The target is a transcriptional regulator of the BadM/Rrf2 family, from unclassified candidate division Zixibacteria.

Target sequence: MLSLKAQYGLRAIVALAANYGKGPIQAKEIASTQGVPVRYLELLLAQLRRARLVDANRGKNGGYILARDPGGITVWDVVTAFEGKMIITQLREPGTPEDNAHGLSFIWKEAEKKVIDYLASIKVADIMEMIRTGQEMYFI

Starting minibinder sequence: MNLSPENMKAMDEAVEMLAKAVREGDFALIDRAFDLKDAAAGDASPDDVLDLFSDRYEEYLRREAQ

Co-folded model of the target and the binder:
Amino acid sequence: MLSLKAQYGLRAIVALAANYGKGPIQAKEIASTQGVPVRYLELLLAQLRRARLVDANRGKNGGYILARDPGGITVWDVVTAFEGKMIITQLREPGTPEDNAHGLSFIWKEAEKKVIDYLASIKVADIMEMIRTGQEMYFI
Amino acid sequence: MNLSPENMKAMDEAVEMLAKAVREGDFALIDRAFDLKDAAAGDASPDDVLDLFSDRYEEYLRREAQ
Repeated sequence: MLSLKAQYGLRAIVALAANYGKGPIQAKEIASTQGVPVRYLELLLAQLRRARLVDANRGKNGGYILARDPGGITVWDVVTAFEGKMIITQLREPGTPEDNAHGLSFIWKEAEKKVIDYLASIKVADIMEMIRTGQEMYFI
Repeated sequence: MNLSPENMKAMDEAVEMLAKAVREGDFALIDRAFDLKDAAAGDASPDDVLDLFSDRYEEYLRREAQ
């Protein structure tokens, strides 16, 4: 299961995407609309900025914007900003050392590949379209 | 940024509290962790403090995952 950190981070990205091209949004506004404690959100936004997914302007008119077009950001980009490449370890770690000792690791590697391919196929722009139309994508 | 050893210890206690609060979904405890972070930081620049706190939180989570 994706960490709460990554889930809140994705909510922040979606909020910024909804306002893309309309100027910066302050963290407190994002926190209010997304139901995230504002100080935790600011920590997550700092991580997203380090991953080059978000830009921040300082000062009274400052705030946050997406660093690039929502069509150029995948769900996988957001996940790796918080989890690194270690989401795969989480899929594999529920398995025991027995799984590795008995040569069953190919199952987890294939599941890993499918998860990565799926998340990399979903753009933030796709999420925005799904929300706008109320339609489900091919996620489930 | 260089904090006293006592303040660095308090900073790391705040990091541990944050990690616990997030795992449990305890928003009040999240706010308490940030209060502890601010107390440990004193008059240091808020942006520098947040960067330090974020770095130590990420390191804590990495170690916990191993």

All structures and binding outcomes here are computed predictions of interface quality, and none has been checked by experiment.

## Mutant 1: D35E

Binder Asp35, on helix 2, forms a salt bridge with target Arg39. What does the longer acid of D35E do?

Prediction: The mutant is predicted to bind more weakly than the starting design, which is kept. Glu35 has no lasting contact with the target, and binder Asp31 loses its backbone hydrogen bond to Arg39. The charge is unchanged, so its placement probably matters.

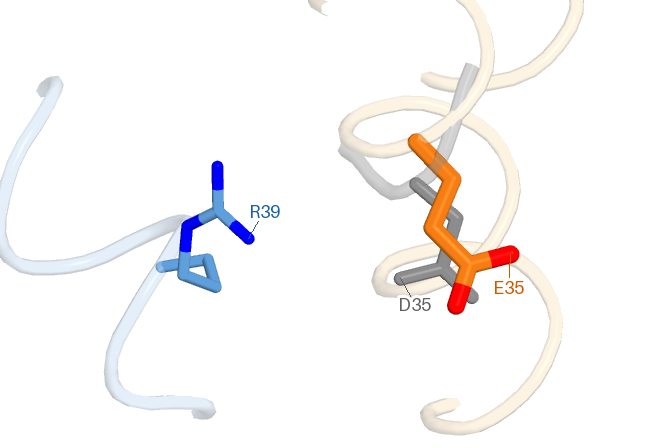
D35E beside target Arg39, with the old side chain in gray, the new one in orange and the target in blue. These views use one predicted model apiece and draw its polar contacts as dashes; the text goes by what most predictions agree on, which may be fewer bonds.

## Mutant 2: Y57W

On helix 3, binder Tyr57 hydrogen-bonds to target Tyr40 and lies against it and Leu43. How does Y57W fare?

Prediction: The change is expected to hurt and is dropped. Trp57 retains only the Leu43 contact, while binder Leu18 and Val22 lose target Tyr40 and Leu4, respectively. The larger ring lacks the hydroxyl and may also disturb neighboring packing.

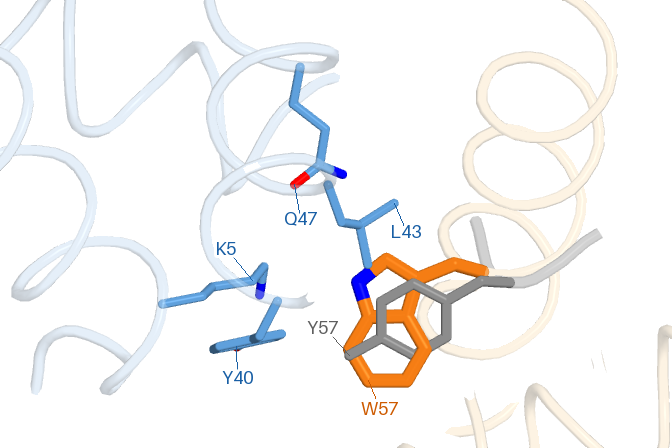
Y57W with target Lys5, Tyr40, Leu43 and Gln47.

## Mutant 3: F34W

Binder Phe34, on helix 2, sits among target Arg39, Tyr40 and Leu43. What follows from F34W?

Prediction: Binding is predicted to be far weaker, so Phe34 stays. The mutant cannot be placed reliably on the target, leaving no contacts to inspect. Tryptophan may be too bulky for this site.

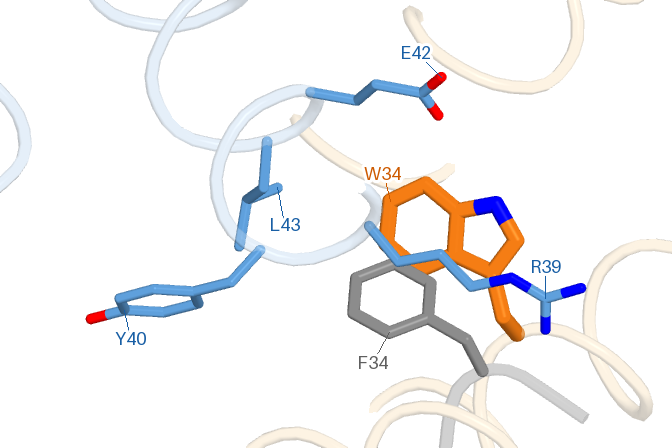
F34W among target Arg39, Tyr40, Glu42 and Leu43.

## Mutant 4: S54A and E58N

On binder helix 3, Ser54 grazes target Leu43, Gln47 and Arg50, while Glu58 rests against Gln47 and hydrogen-bonds to it. What do S54A and E58N do together?

Prediction: The pair is expected to help, and this becomes the best design so far. Ala54 settles against Leu43 and Gln47, and Asn58 keeps the hydrogen bond, although binder Phe53 loses Leu43. The helix may fit more closely, but neither change can be credited alone.

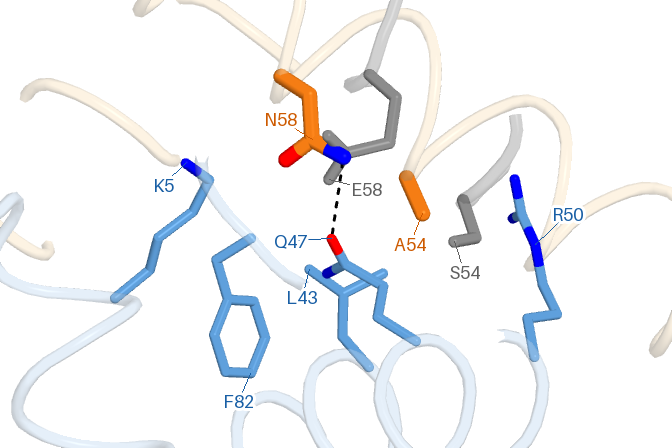
S54A and E58N with target Lys5, Leu43, Gln47, Arg50 and Phe82.

## Mutant 5: F27E and Q66M

Binder Phe27, on helix 2, leans on target Pro37, and the binder's terminal Gln66 has no regular partner. How do F27E and Q66M affect binding?

Prediction: Little difference is expected, and neither change is kept. Glu27 still meets Pro37 and Met66 remains free, suggesting that the proline contact does not require an aromatic ring.

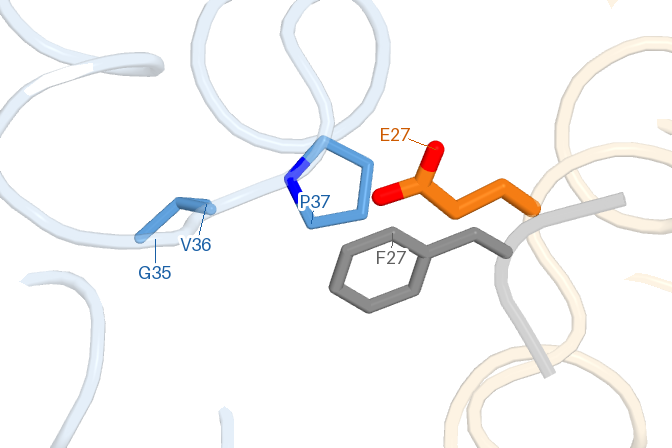
F27E beside target Gly35, Val36 and Pro37.

## Mutant 6: L18E and R23L

On binder helix 1, Leu18 contacts target Tyr40 and Arg23 brushes target Leu4. What happens with L18E and R23L?

Prediction: The pair is expected to hurt badly and is discarded. No dependable model of the complex emerges. Putting a charge into a hydrophobic contact is a plausible cause, though the effect of R23L cannot be separated out.

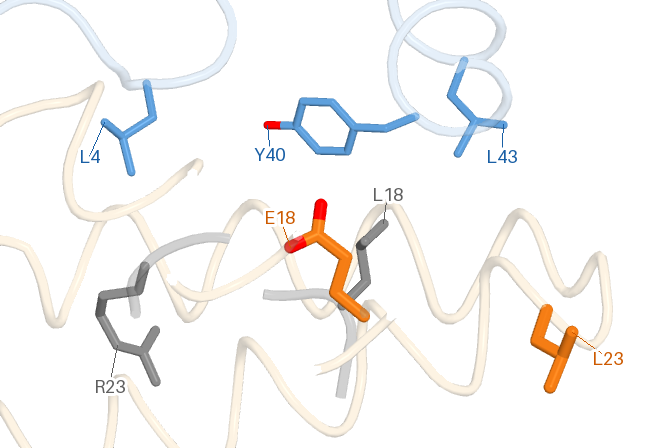
L18E and R23L with target Leu4, Tyr40 and Leu43.

## Mutant 7: L18M

L18M replaces the binder's branched leucine against target Tyr40 with a flexible side chain that is also hydrophobic. How does it compare?

Prediction: This mutant is predicted to bind much more weakly, and Leu18 stays. Met18 leaves Tyr40 and only skims target Leu43. Binder Phe34 loses Tyr40 and Leu43, and binder Asp38 loses its salt bridge to target Arg39. Leucine's shape seems to support the surrounding interface.

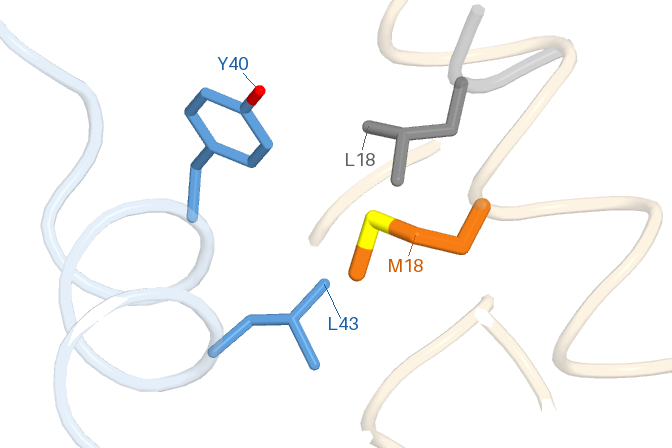
L18M near target Tyr40 and Leu43.

## Mutant 8: L61E

Binder Leu61, on helix 3, lies alongside target Lys5. What is the effect of L61E?

Prediction: The mutant is predicted to bind more tightly and becomes the best design so far. Glu61 forms a salt bridge with Lys5, whose positive charge probably suits an acid better than a leucine. Binder Phe27, Asp51 and Phe53 also gain contacts with target Val36, Arg50 and Leu43, respectively.

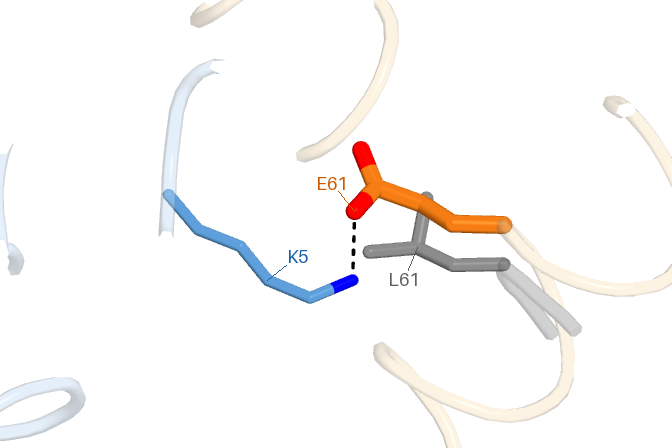
L61E next to target Lys5.

## Mutant 9: F27Y

Binder Phe27 now covers the target loop at Gly35, Val36 and Pro37. What comes of adding a hydroxyl with F27Y?

Prediction: Predicted binding is about the same, so Phe27 remains. Tyr27 hydrogen-bonds to the backbone of Gly35, but its packing shrinks to Pro37. The gain and the loss may cancel.

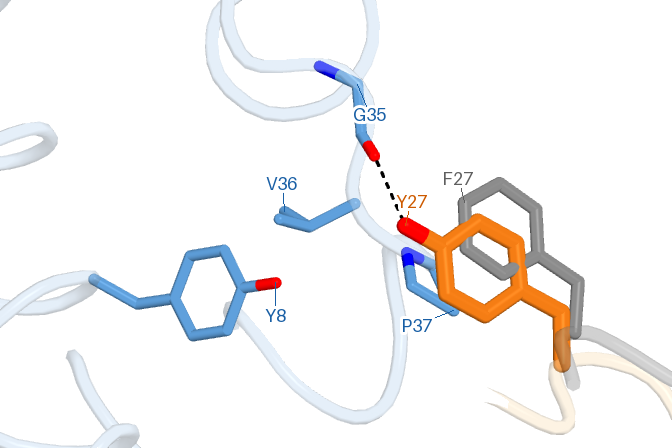
F27Y with target Tyr8, Gly35, Val36 and Pro37.

## Mutant 10: R23V and I30M

Binder Arg23 only just reaches target Leu4, while Ile30, on binder helix 2, rests on target Pro37. How do R23V and I30M fare?

Prediction: Together they are expected to hurt, and both are dropped. Val23 has no stable contact, and Met30 reaches target Tyr40 as well as Pro37. However, binder Phe27 loses target Gly35 and Val36, and binder Asp31 loses its backbone hydrogen bond to target Arg39. These losses may outweigh the gain, and either change could be responsible.

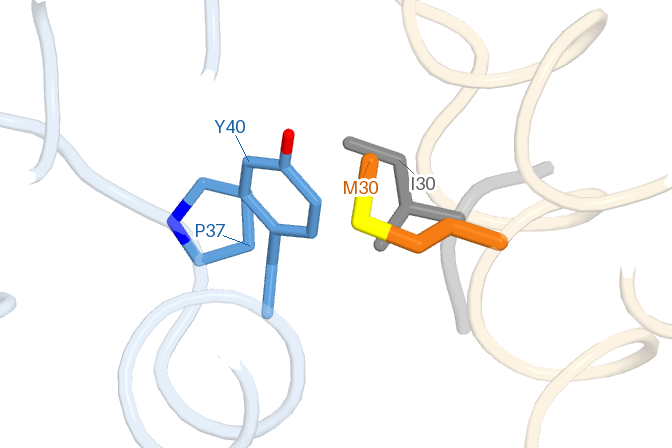
I30M beside target Pro37 and Tyr40.

## Mutant 11: F34V

F34V puts a small branched side chain where the binder's ring meets target Arg39, Tyr40 and Leu43. What is the result?

Prediction: Much weaker binding is predicted, and the change is rejected. Val34 reaches only Arg39. Binder Leu50 also loses Leu43, although binder Lys37 picks it up. Since tryptophan fares poorly too, the site appears to suit phenylalanine's size and shape.

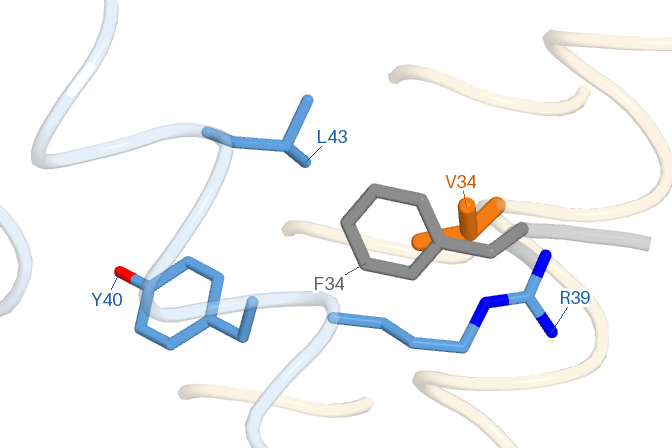
F34V among target Arg39, Tyr40 and Leu43.

## Mutant 12: A54G

Binder Ala54 nestles against target Leu43 and Gln47. What happens when A54G removes its methyl group?

Prediction: The change is expected to be roughly neutral, and Ala54 is retained. Gly54 makes only glancing contact with the same residues, so the methyl group seems to contribute little in this design.

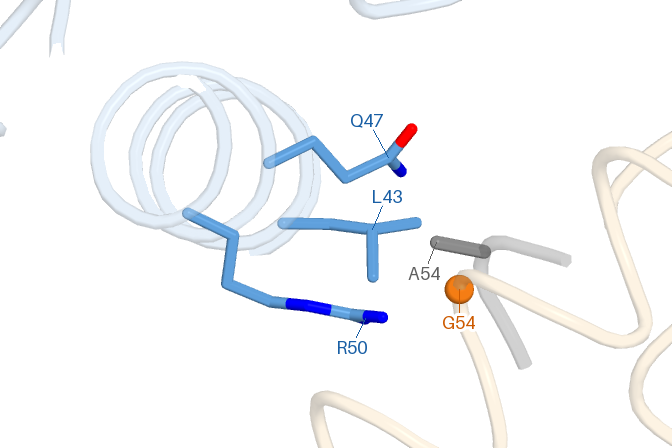
A54G with target Leu43, Gln47 and Arg50.

## Mutant 13: L50Y

Binder Leu50, on helix 3, fits against target Leu43 and Ala46. How does L50Y affect the interface?

Prediction: It is expected to hurt greatly, so Leu50 stays. Tyr50 merely grazes target Glu42, Leu43 and Ala46. The salt bridge from binder Asp51 to target Arg50 disappears, as does the hydrogen bond from binder Asn58 to target Gln47. The rigid ring probably fits poorly and unsettles the helix.

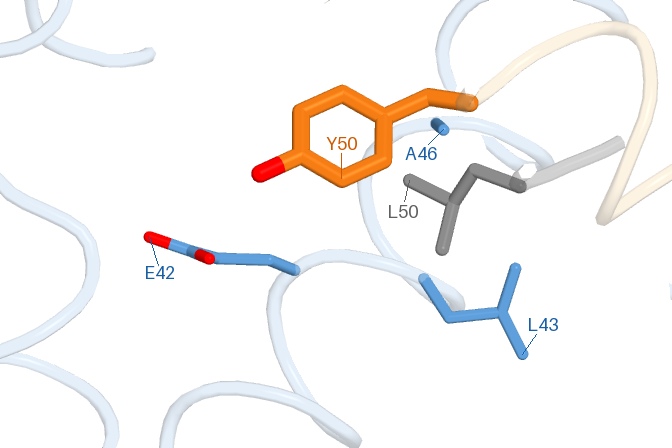
L50Y near target Glu42, Leu43 and Ala46.

## Mutant 14: I30V and D31E

On binder helix 2, Ile30 touches target Pro37, and Asp31 holds target Arg39 through a salt bridge and a backbone hydrogen bond. What do I30V and D31E do?

Prediction: No appreciable shift in binding is predicted, and the pair is not adopted. Val30 and Glu31 reproduce the old contacts, which likely explains why these modest size changes are tolerated.

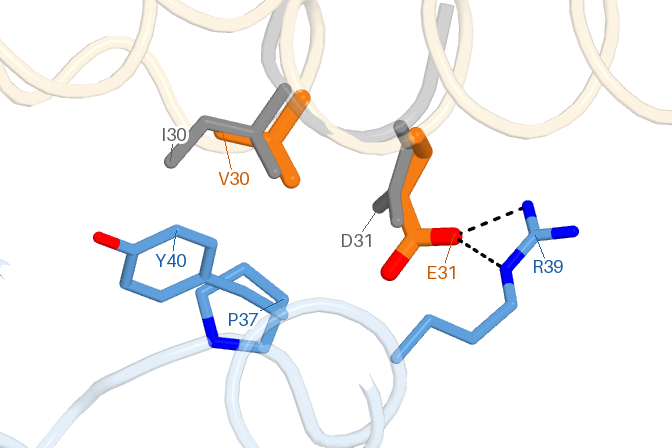
I30V and D31E with target Pro37, Arg39 and Tyr40.

## Mutant 15: I30L and Q66N

Binder Ile30 sits on target Pro37, and binder Gln66 now brushes target Gln90. What follows from I30L and Q66N?

Prediction: The mutant is predicted to bind about as well as the best design so far, which stands. Leu30 adds target Tyr40 to its Pro37 contact, perhaps offset by binder Phe27 losing target Gly35 and Val36. Asn66 finds no lasting partner.

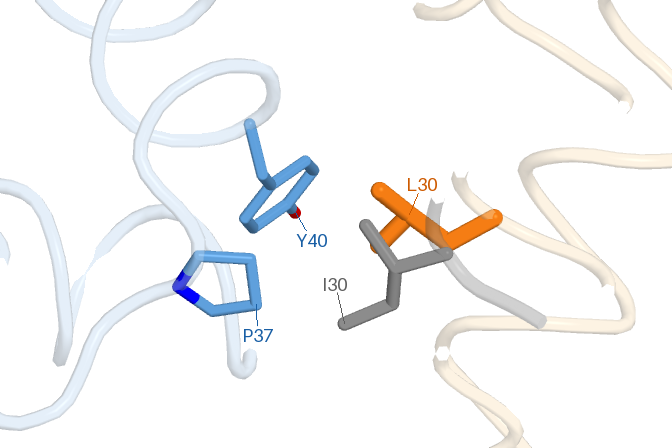
I30L beside target Pro37 and Tyr40.

## Mutant 16: E61K

Binder Glu61 forms a salt bridge with target Lys5. What does reversing its charge with E61K do?

Prediction: Far weaker binding is predicted, and Glu61 is kept. Lys61 hardly reaches Lys5, and binder Leu18, Val22 and Phe53 lose target Tyr40, Leu4 and Leu43, respectively. Repulsion between the lysines is the likely cause, consistent with glutamate outperforming leucine here.

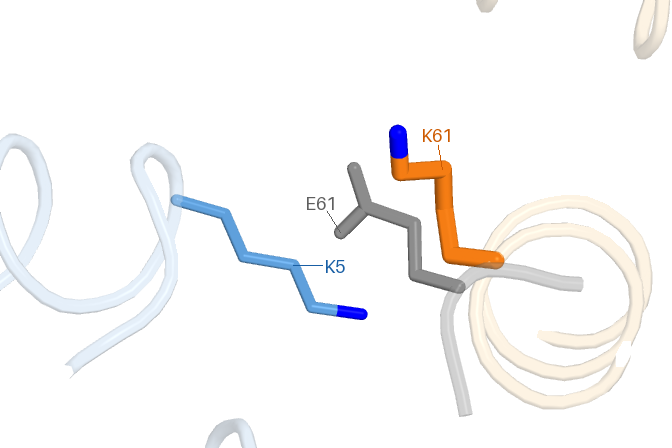
E61K next to target Lys5.

## Mutant 17: D31W

Binder Asp31 engages target Arg39 by a salt bridge and a backbone hydrogen bond. How does D31W fare?

Prediction: The change is expected to hurt severely and is discarded. The modelled complex is too uncertain to show contacts. Glutamate is tolerated here, so the lost charge, the added bulk or both may be to blame.

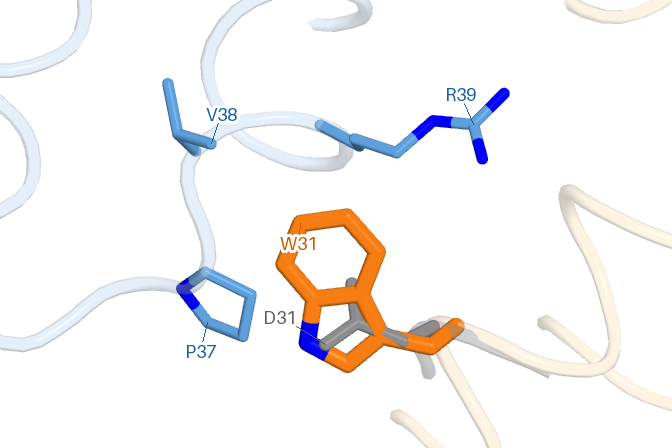
D31W with target Pro37, Val38 and Arg39.

## Mutant 18: Q66M

At the end of the binder, Gln66 makes faint contact with target Gln90. What does Q66M do by itself?

Prediction: Binding is expected to stay much the same, and Gln66 remains. Met66 does not settle on the target, which suggests that this position matters little to the interface.

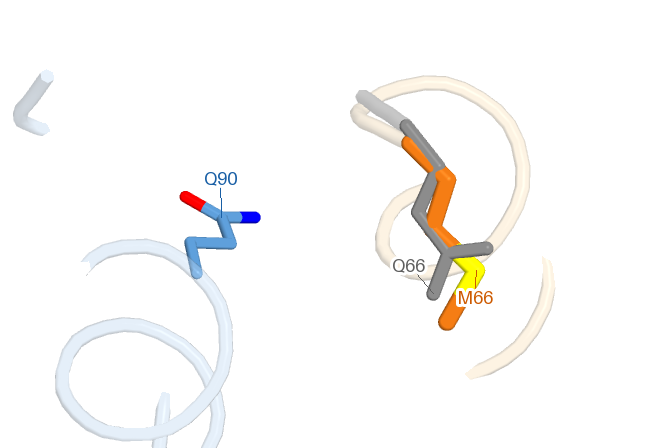
Q66M near target Gln90.

## Mutant 19: D51L

Binder Asp51, on helix 3, forms salt bridges with target Arg49 and Arg50 and lies against Arg50. What is the effect of D51L?

Prediction: The mutant is predicted to bind more tightly and becomes the best design so far. Leu51 gives up the salt bridges and rests against target Ala46 and Arg50. Binder Asn58 trades a hydrogen bond to target Lys5 for packing, and binder Phe53 loses target Leu43. Covering the alanine and the arginine's hydrocarbon stem may be worth more than charge pairs that compete with water.

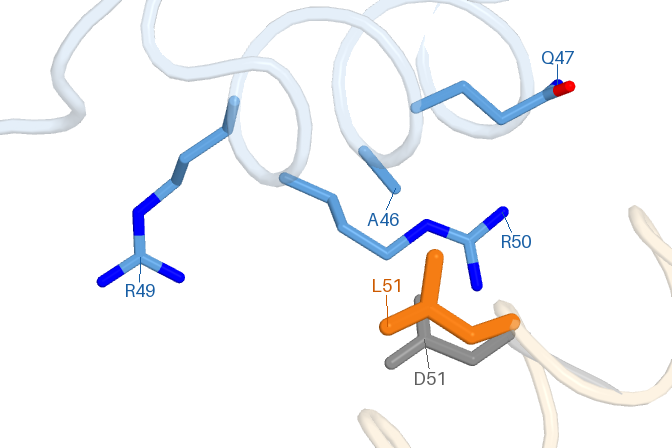
D51L with target Ala46, Gln47, Arg49 and Arg50.

## The final design and what the target wants

The best design overall carries D51L, S54A, E58N and L61E. Its interface is modelled with confidence, and it is predicted to bind far more tightly than the starting design.

Final sequence: MNLSPENMKAMDEAVEMLAKAVREGDFALIDRAFDLKDAAAGDASPDDVLLLFADRYNEYERREAQ

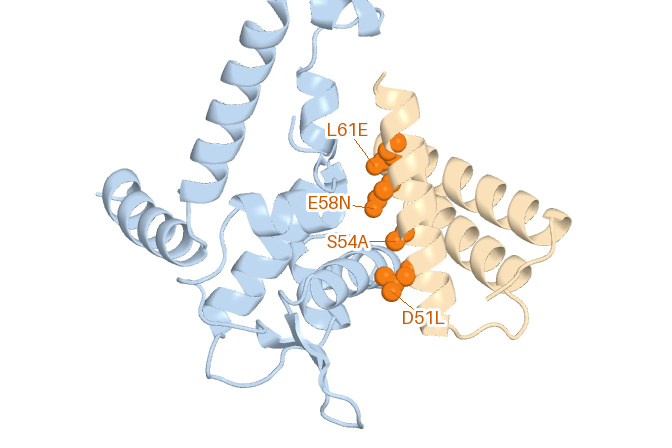
The final complex, with the target in pale blue, the binder in pale orange and the side chains that differ from the start as orange spheres.

The predictions favor a closely fitted hydrophobic center over target Tyr40 and Leu43, built from binder Leu18, Phe34, Leu50 and Tyr57, whose hydroxyl can hydrogen-bond to Tyr40. Every mutant that alters one of these is expected to hurt, even when the new side chain is hydrophobic or aromatic. Beside this center, the favored binder has leucine at 51 over target Ala46 and Arg50, and a small residue at 54 together with Asn58 at target Gln47.

Around the center, the predictions favor well-placed acids: binder Glu61 facing target Lys5, and aspartate rather than glutamate at 35 facing target Arg39. Binder Asp38 and Asp55 also pair with target Arg39 and Arg50, respectively, though neither is varied. Binder position 31 accepts either acid, although its Arg39 contact does not appear in the final model. Position 51 shows that a salt bridge is not always worth keeping.

Binder positions 27 and 30, at the target's Pro37 loop, tolerate several side chains, as does the terminal position 66. The predictions argue against a positive charge at 61, tryptophan at 31 or 57, tyrosine at 50, a larger or smaller residue at 34, and replacing the leucine at 18.